# Antibody substitutions at a helical face of a DUF2281 protein

The site on this bacterial DUF2281 domain-containing protein mixes hydrophobic side chains with acidic and basic ones along its helices. An antibody Fv must cover the nonpolar patches while leaving the neighbouring charges either paired or exposed to water.

Target sequence: MKSHDMFESVNKKTRQDLIALIKKVEKDLEALDKTLWLQVDEKKHNKNRVAGKIGMKTFLLGKLEMLQDELVNLDKDK

Starting Fv: VH: QVQLVQSGAEVKKPGASVKVSCKAFGYAFEFFGLHWVRQAPGQGLEWVGWISLLSGDTNYAQKFQGRVTMTRDTSISTAYMELSRLRSDDTAVYYCAREKSRRGAADIWGQGTMVTVSS VL: DIQMTQSPSSVSASVGDRVTIACRASESVYKFLNWYQQRPGKAPQLLIYAASKLQSGVPSRFSGSGSGTDFTLTINSLQPEDFATYYCQQSLPRPLTFGGGTKLEIK

Computed backbone of the complex, before any changes:
């Protein structure tokens, strides 16, 4: 049996889960960017390492966008 | 509606400082990066720097290192840019702009704050 | 720093025309290239991100293409509201850098 309070509790947990996932992806992107910036800024490019980091950045950016869109959609439903 | 609202125009003398505010509405402010970009009259766009509103980490264009400080107060969804030791060539419109998902692209822009530096 | 060169610096066109604007990076920026529109007296607005992805709310007559160092913005069937200045901007390394702009004027 579901109640209004149960639905609100589930939505709060879902929102908290999205925030935690967003924070993790942002932390991973910051770490990746620091490593990428060092390679671009200070040293000759290792093309394979740079390409791999570009691929990972692209993947993480897509994931972050999806998570942020979900958070926006949750806030619309309130 | 999602928007960024900036503080009003400033007129300053050389050597002074200016602090521009940028208040966010309608989105989860602390989970996006924020750029500051300026545009001198009749000129193009110039990146000043960026702040992570989550961590408070900053990155500034080299020409502003030592003169710019970017901060935020997440409790009031507001970011700040302070530029010190102003020169006449700092005269510009200063924009804050929300970073799209750490992509570097700026998807929501404030209305701009004109800062005029003159004797 | 990566320098962004736009061409042409200005273009005259008529409503209904198809216009292309070029942007060249001094080093590869892969697909980390964004396009903005700025109407006189207004803040810039994002049109295209990741070289070719259309920002939400932007009409489909705008498209972007390219990767690496050479990019284009295409506007099909120009409308009166499209007369503005267009900027490209790379977002791979910092500092982020903009092209010099392309002013699109009514012929």
């Amino acid at each position: 049996m579901k109640s209004h309070d149960m639905f609100e509790s589930v939505n709060k947990k879902t929102r908290q889960d999205l925030i935690a996932l967003i924070k993790k992806v942002e932390k991973d992107l910051e770490a990746l960017d620091k490593t990428l910036w060092l390679q671009v800024d200070e040293k000759k490019h290792n093309k394979n390492r740079v390409a791999g980091k570009i691929g990972m950045k692209t993947f993480l950016l897509g994931k972050l966008e999806m998570l942020q869109d979900e958070l926006v959609n949750l806030d619309k439903d309130k | 509606q999602v928007q960024l609202v900036q503080s009003g125009a400033e007129v300053k003398k050389p050597g002074a400082s200016v602090k521009v505010s940028c208040k966010a509405f309608g989105y989860a402010f602390e989970f996006f990066g924020l750029h500051w970009v300026r545009q001198a009259p009749g000129q193009g766009l110039e990146w000043v720097g960026w702040i992570s509103l989550l961590s408070g980490d900053t990155n500034y264009a080299q020409k502003f290192q030592g003169r710019v400080t970017m901060t935020r107060d997440t409790s009031i969804s507001t970011a700040y840019m302070e530029l010190s030791r102003l020169r006449s060539d700092d005269t510009a419109v200063y924009y804050c702009a929300r970073e799209k998902s750490r992509r570097g692209a700026a998807d929501i822009w404030g209305q701009g704050t004109m800062v005029t530096v003159s004797s | 720093d990566i320098q962004m060169t736009q061409s042409p610096s200005s273009v005259s066109a008529s409503v209904g025309d198809r216009v292309t604007i070029a942007c060249r990076a001094s080093e590869s920026v892969y697909k980390f290239l964004n396009w903005y529109q700025q109407r006189p007296g207004k803040a810039p607005q994002l049109l295209i991100y990741a070289a070719s992805k259309l920002q939400s709310g932007v009409p489909s007559r705008f498209s972007g293409s390219g990767s690496g160092t050479d990019f284009t913005l295409t506007i099909n069937s120009l409308q009166p509201e499209d007369f503005a200045t267009y900027y490209c901007q790379q977002s791979l390394p910092r500092p982020l850098t903009f092209g010099g702009g392309t002013k699109l004027e009514i012929k």

Residues are numbered sequentially along each chain, not by an antibody scheme. All structures and binding outcomes here come from computation, not measurement. Each candidate is built on and compared with the reference, the best design so far.

## Heavy-chain p.Gly33Phe

Heavy-chain Gly33, in CDR-H1, has no steady target contact. With phenylalanine here, the candidate is predicted to bind more weakly. Its pose is too uncertain to interpret, though a ring may crowd the loop in its starting form.

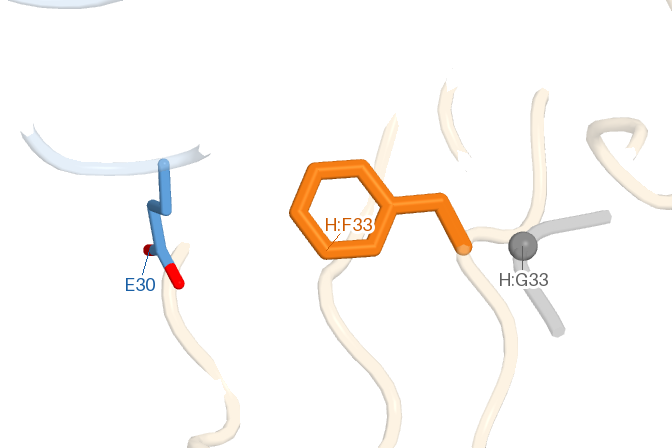
Heavy-chain p.Gly33Phe is shown near target Glu30, with the old residue gray, the new orange and the target blue. Here and below, any dashes link polar atoms that lie close in one sampled model; the description keeps to bonds found in a majority of the models.

## Heavy-chain p.Gly33Phe + light-chain p.Pro93Ile

The same substitution is paired with isoleucine in place of light-chain Pro93, a CDR-L3 residue that grazes target Trp37. Predicted affinity is lower. No reliable pose emerges to explain why.

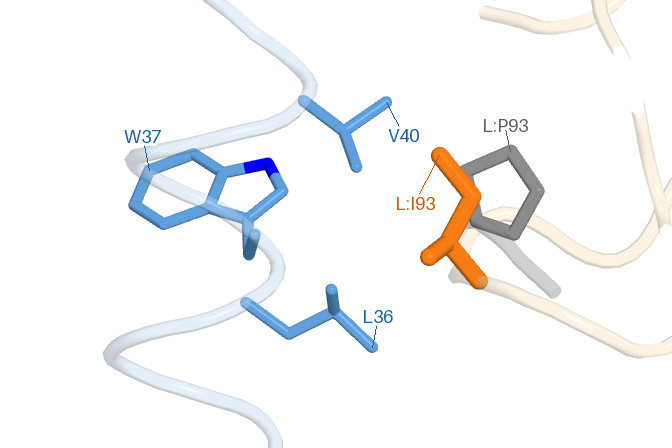
Light-chain p.Pro93Ile is shown with target Leu36, Trp37 and Val40.

## Heavy-chain p.Leu53Ile

Heavy-chain Leu53, in CDR-H2, makes no consistent contact with the target. Exchanging it for its isomer is predicted to be neutral, and the reference stands. Isoleucine also finds no partner, which probably explains the indifference.

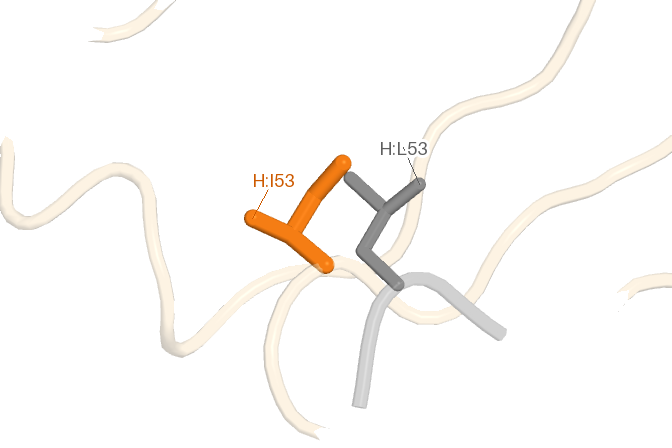
Heavy-chain p.Leu53Ile has no target residue near enough to draw.

## Heavy-chain p.Phe32Tyr + p.Gly33Phe

Heavy-chain Phe32, which rests against target Gln68, gains a hydroxyl, while the adjacent glycine gains a ring. The pair is predicted to be deleterious. The complex cannot be modelled reliably, and since p.Gly33Phe is unfavorable alone, this says little about tyrosine.

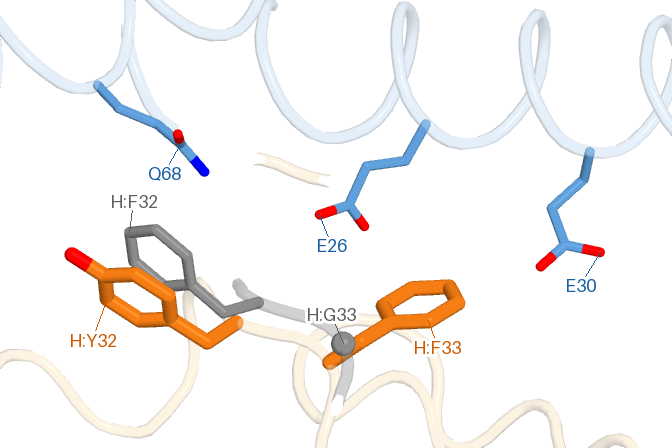
Heavy-chain p.Phe32Tyr + p.Gly33Phe appears with target Glu26, Glu30 and Gln68.

## Heavy-chain p.Phe31Val + p.Gly33Phe

Here the ring at heavy-chain position 33 comes with a smaller replacement for heavy-chain Phe31, which touches target Ile19 and forms a backbone hydrogen bond to target Gln68. Predicted affinity is about unchanged, so the starting design remains the reference.

The valine keeps that bond and meets target Ile22 and Leu71, while the new ring lies against target Glu26. Valine thus offsets the predicted penalty of p.Gly33Phe, perhaps by making room in the loop.

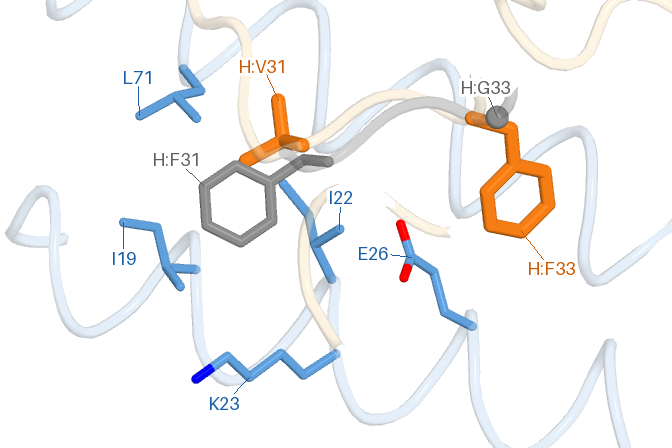
Heavy-chain p.Phe31Val + p.Gly33Phe appears with target Ile19, Ile22, Lys23, Glu26 and Leu71.

## Heavy-chain p.Phe31Val + p.Gly33Phe + light-chain p.Pro93Ile

This candidate combines both CDR-H1 substitutions with replacement of the light-chain proline that brushes target Trp37. It is predicted to bind more tightly, and all three substitutions enter the reference.

Light-chain Ile93 packs against target Trp37 and Val40, heavy-chain Val31 against target Leu71, and heavy-chain Phe33 against target Glu26 and Leu64. Heavy-chain Ser52 also gains a hydrogen bond to target Glu26. Isoleucine is the only difference from the previous candidate, so fuller coverage of its hydrophobic patch probably supplies the gain. Context matters, however: without the valine, this combination has lower predicted affinity than the start.

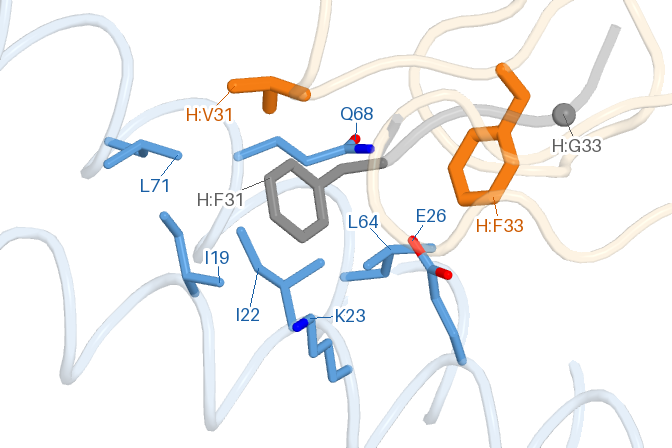
Heavy-chain p.Phe31Val + p.Gly33Phe is shown among target residues including Glu26, Leu64, Gln68 and Leu71.

## Heavy-chain p.Phe33Ile + p.Lys100Leu

Heavy-chain Phe33 covers target Glu26 and Leu64, and heavy-chain Lys100, in CDR-H3, forms a salt bridge with target Asp69. Making both aliphatic is predicted to be harmful. Neither new residue holds a target contact, so the cost could lie in the lost packing, the lost ion pair or both.

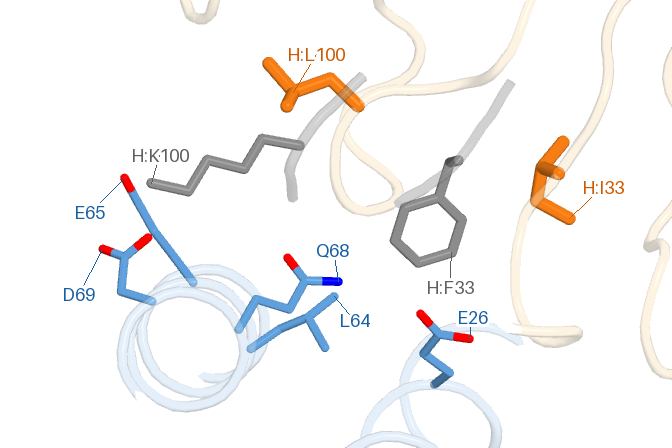
Heavy-chain p.Phe33Ile + p.Lys100Leu appears with target Glu26, Leu64, Glu65, Gln68 and Asp69.

## Light-chain p.Glu27Met + p.Ser91Tyr + p.Arg94Asp

Light-chain Glu27 (CDR-L1) and Ser91 (CDR-L3) skim target Val40 and Lys57 respectively, while light-chain Arg94 pairs with target Glu30. Replacing all three lowers predicted affinity.

Methionine and aspartate find no steady partners, and tyrosine only brushes target Lys57 and Leu61. The charge reversal removes a salt bridge and is a plausible cause, but it is not tested alone.

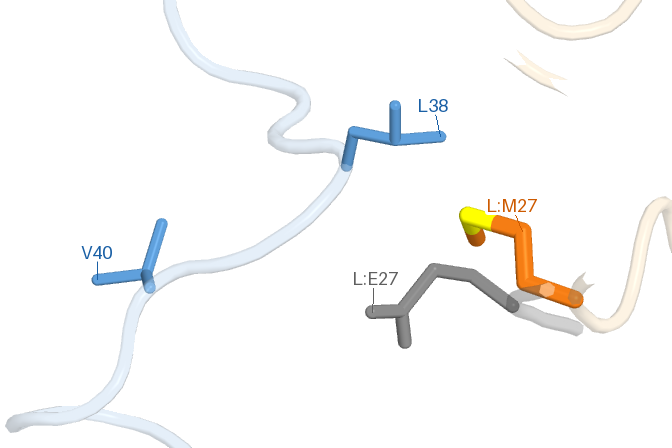
Light-chain p.Glu27Met is shown with target Leu38 and Val40.

## Heavy-chain p.Val31Leu

Heavy-chain Val31 touches target Leu71 and has a backbone hydrogen bond to target Gln68. Leucine, one carbon larger, is predicted to be deleterious.

It lies against target Ile19, Ile22 and Lys23 instead. Heavy-chain Phe33 and Ser52 lose their hold on target Glu26, and heavy-chain Glu30 loses its salt bridge to target Arg15. The extra bulk apparently shifts how the loops sit.

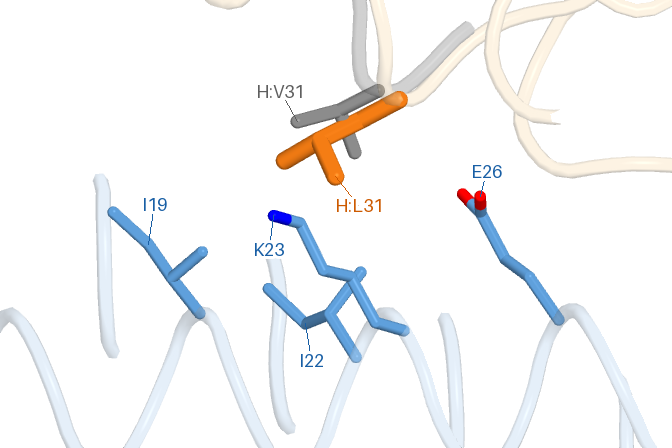
Heavy-chain p.Val31Leu appears with target Ile19, Ile22, Lys23 and Glu26, the old binder overlaid on the new pose.

## Light-chain p.Ile93Trp

Light-chain Ile93 sits against target Trp37 and Val40. Tryptophan is predicted to be harmless but is not adopted. It covers target Leu36 and Val40, while light-chain Leu92 loses contacts with target Leu36 and Lys57, suggesting that gains and losses cancel.

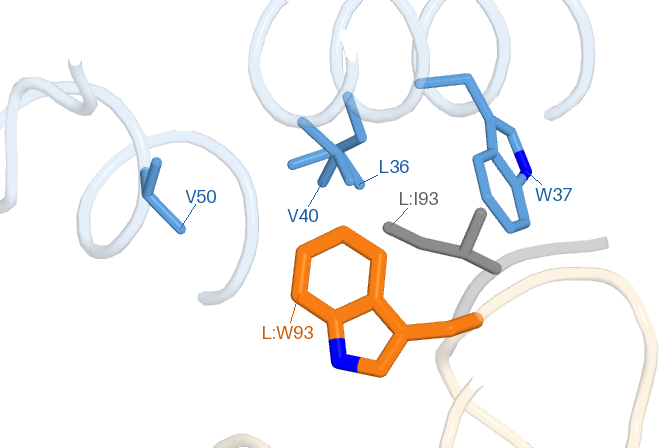
Light-chain p.Ile93Trp is shown with target Leu36, Trp37, Val40 and Val50.

## Heavy-chain p.Phe33His + p.Arg102Lys

Heavy-chain Phe33 contacts target Glu26 and Leu64, whereas heavy-chain Arg102, in CDR-H3, has no steady partner in this reference. The paired substitutions are predicted to be neutral and are not kept. Histidine still lies against target Glu26, and lysine grazes target Glu65. Retaining a flat ring and a positive charge may be enough.

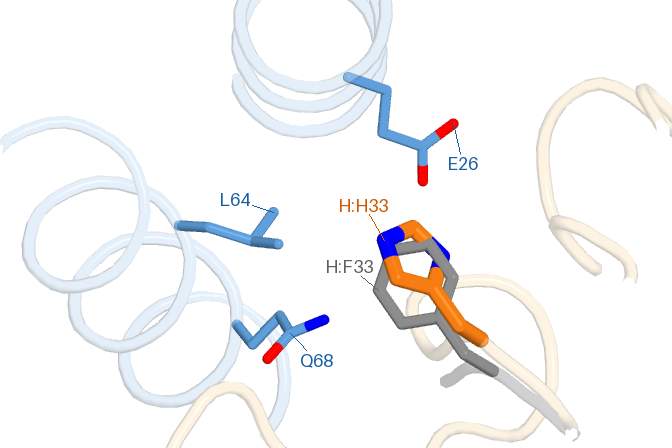
Heavy-chain p.Phe33His is shown with target Glu26, Leu64 and Gln68.

## Heavy-chain p.Arg102Lys + light-chain p.Leu92Val

The same lysine accompanies a shortening of light-chain Leu92, which packs against target Leu36 and Ile54 and makes a backbone hydrogen bond to target Lys57. This candidate is predicted to bind more weakly.

Valine keeps the bond but loses both packing contacts, and lysine has no steady partner. Because the previous candidate tolerates lysine, valine's shorter reach is the likelier cause.

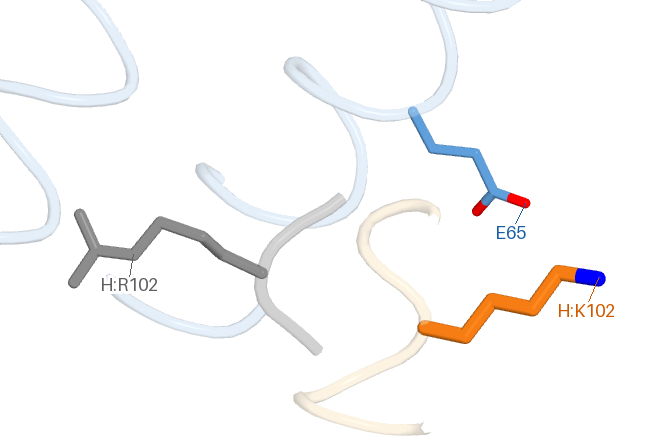
Heavy-chain p.Arg102Lys appears with target Glu65, the old binder overlaid on the new pose.

## Heavy-chain p.Glu99Asp

Heavy-chain Glu99, in CDR-H3, has no stable contact with the target. Shortening it to aspartate is predicted to be beneficial, and this candidate becomes the reference.

Aspartate has no stable contact either. Heavy-chain Lys100 loses its salt bridge to target Asp69, and heavy-chain Arg102 comes near the similarly charged target Lys57. These contacts do not explain the gain, which may reflect loop conformation.

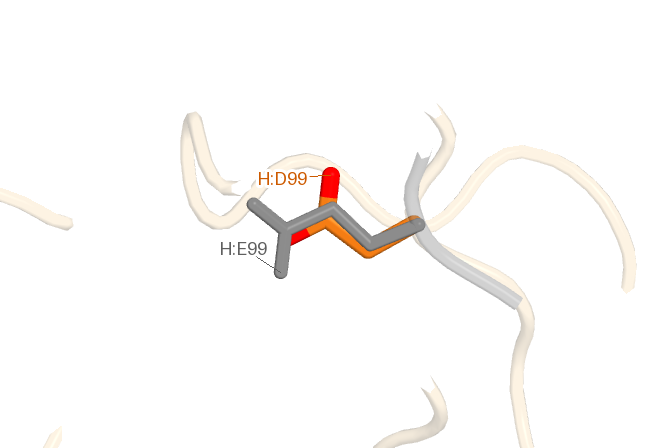
Heavy-chain p.Glu99Asp is shown with no target residue in drawing range.

## Heavy-chain p.Glu30Gln + p.Arg102Tyr + light-chain p.Leu92Ala

Heavy-chain Glu30, in CDR-H1, pairs with target Arg15. In the current reference, heavy-chain Arg102 forms salt bridges with target Glu30 and Asp33 and lies along target Leu29 and Leu64. Light-chain Leu92 covers target Leu36 and Ile54.

With all three replaced, predicted affinity is far lower. There is no dependable pose, but removing paired charges and hydrophobic bulk together could account for so large a drop.

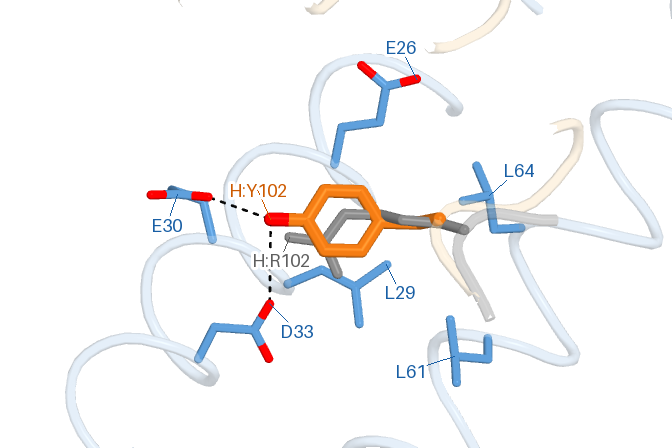
Heavy-chain p.Arg102Tyr is shown among target residues including Leu29, Glu30, Asp33 and Leu64.

## Light-chain p.Ile93Tyr

Tyrosine replaces light-chain Ile93, the partner of target Trp37 and Val40. The candidate is predicted to bind about as tightly, so isoleucine stays. Like tryptophan, tyrosine covers target Leu36 and Val40 while light-chain Arg94 takes over target Trp37. This patch seems to accept several large side chains.

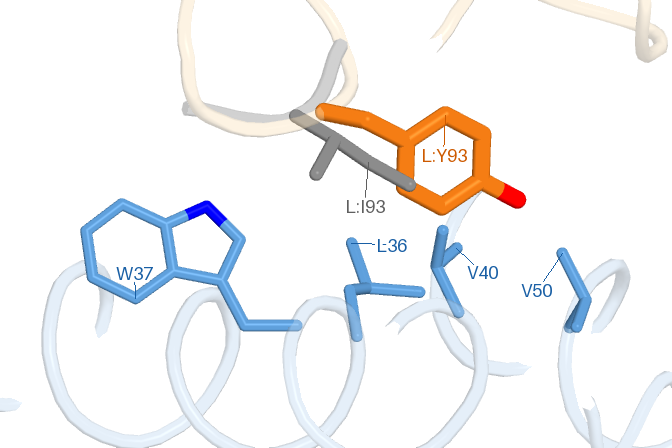
Light-chain p.Ile93Tyr appears with target Leu36, Trp37, Val40 and Val50.

## Heavy-chain p.Phe32Tyr + p.Lys100Leu

Both original residues engage target Gln68, heavy-chain Phe32 by packing and heavy-chain Lys100 by a backbone hydrogen bond. The pair of substitutions is predicted to be helpful, and both are carried forward.

Tyrosine keeps the packing, while leucine only grazes target Gln68. Heavy-chain Arg102 gains contact with target Leu61, and heavy-chain Val31 loses its backbone hydrogen bond. Neither substitution can be credited alone, although the lysine may be easier to spare now that its salt bridge is gone.

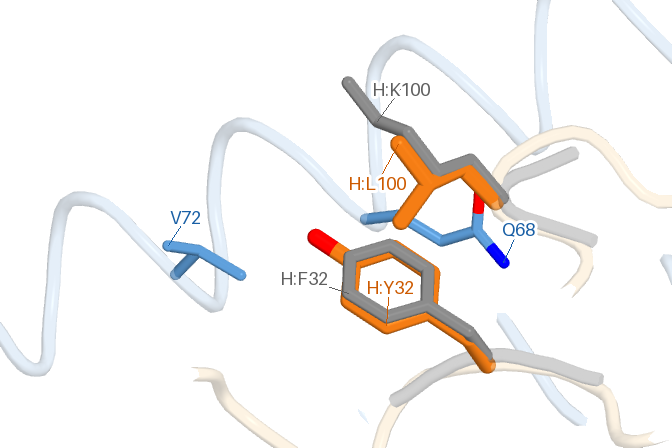
Heavy-chain p.Phe32Tyr + p.Lys100Leu is shown with target Gln68 and Val72.

## Heavy-chain p.Glu30Arg + p.Phe33Asn + p.Ser101Gly

Heavy-chain Glu30 pairs with target Arg15 and lies near target Asp75, while heavy-chain Phe33 and Ser101 rest on target Glu26 and Glu65 respectively. The triple replacement is predicted to bind far more weakly.

The new arginine faces the positive target Arg15, and asparagine and glycine make only glancing contacts. Repulsion and lost packing probably combine, in unknown proportions.

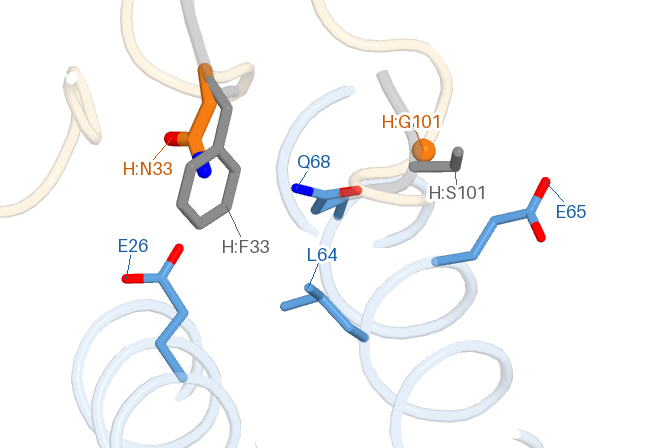
Heavy-chain p.Phe33Asn + p.Ser101Gly appears with target Glu26, Leu64, Glu65 and Gln68.

## The resulting design

The best design carries heavy-chain p.Phe31Val + p.Phe32Tyr + p.Gly33Phe + p.Glu99Asp + p.Lys100Leu and light-chain p.Pro93Ile. Its predicted affinity is far higher than that of the start, and its interface is modelled with moderate confidence.

Final Fv: VH: QVQLVQSGAEVKKPGASVKVSCKAFGYAFEVYFLHWVRQAPGQGLEWVGWISLLSGDTNYAQKFQGRVTMTRDTSISTAYMELSRLRSDDTAVYYCARDLSRRGAADIWGQGTMVTVSS VL: DIQMTQSPSSVSASVGDRVTIACRASESVYKFLNWYQQRPGKAPQLLIYAASKLQSGVPSRFSGSGSGTDFTLTINSLQPEDFATYYCQQSLIRPLTFGGGTKLEIK

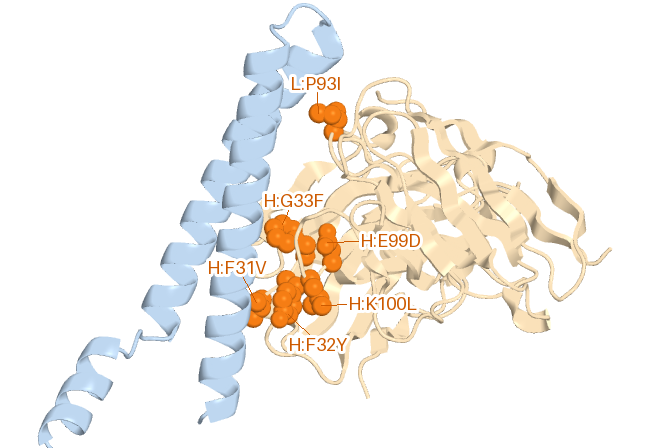
The whole complex shows the target in pale blue, the binder in pale orange and the substituted side chains as orange spheres.

## What this target wants

The predictions favor hydrophobic coverage with matched charges. On the heavy chain, they favor a compact valine at position 31 together with a ring at 33 over target Glu26, to which heavy-chain Ser52 and Ser55 hydrogen-bond. Heavy-chain Asp99 and the Tyr32 and Leu100 pair are also favored, for less evident reasons. On the light chain, position 92 appears to need leucine's reach to target Leu36 and Ile54, while 93 accepts isoleucine, tyrosine or tryptophan near target Val40.

The modelled salt bridges call for an acid at heavy-chain position 30, facing target Arg15. They also call for bases at heavy-chain 102 and light-chain 94, facing target Glu30 and Asp33, and at heavy-chain 103, facing target Glu65. None of these charges is tested in isolation.

The predictions argue against combinations that remove or reverse these charges, shorten light-chain Leu92, strip the ring from heavy-chain position 33, or pair that ring with leucine or phenylalanine at heavy-chain position 31.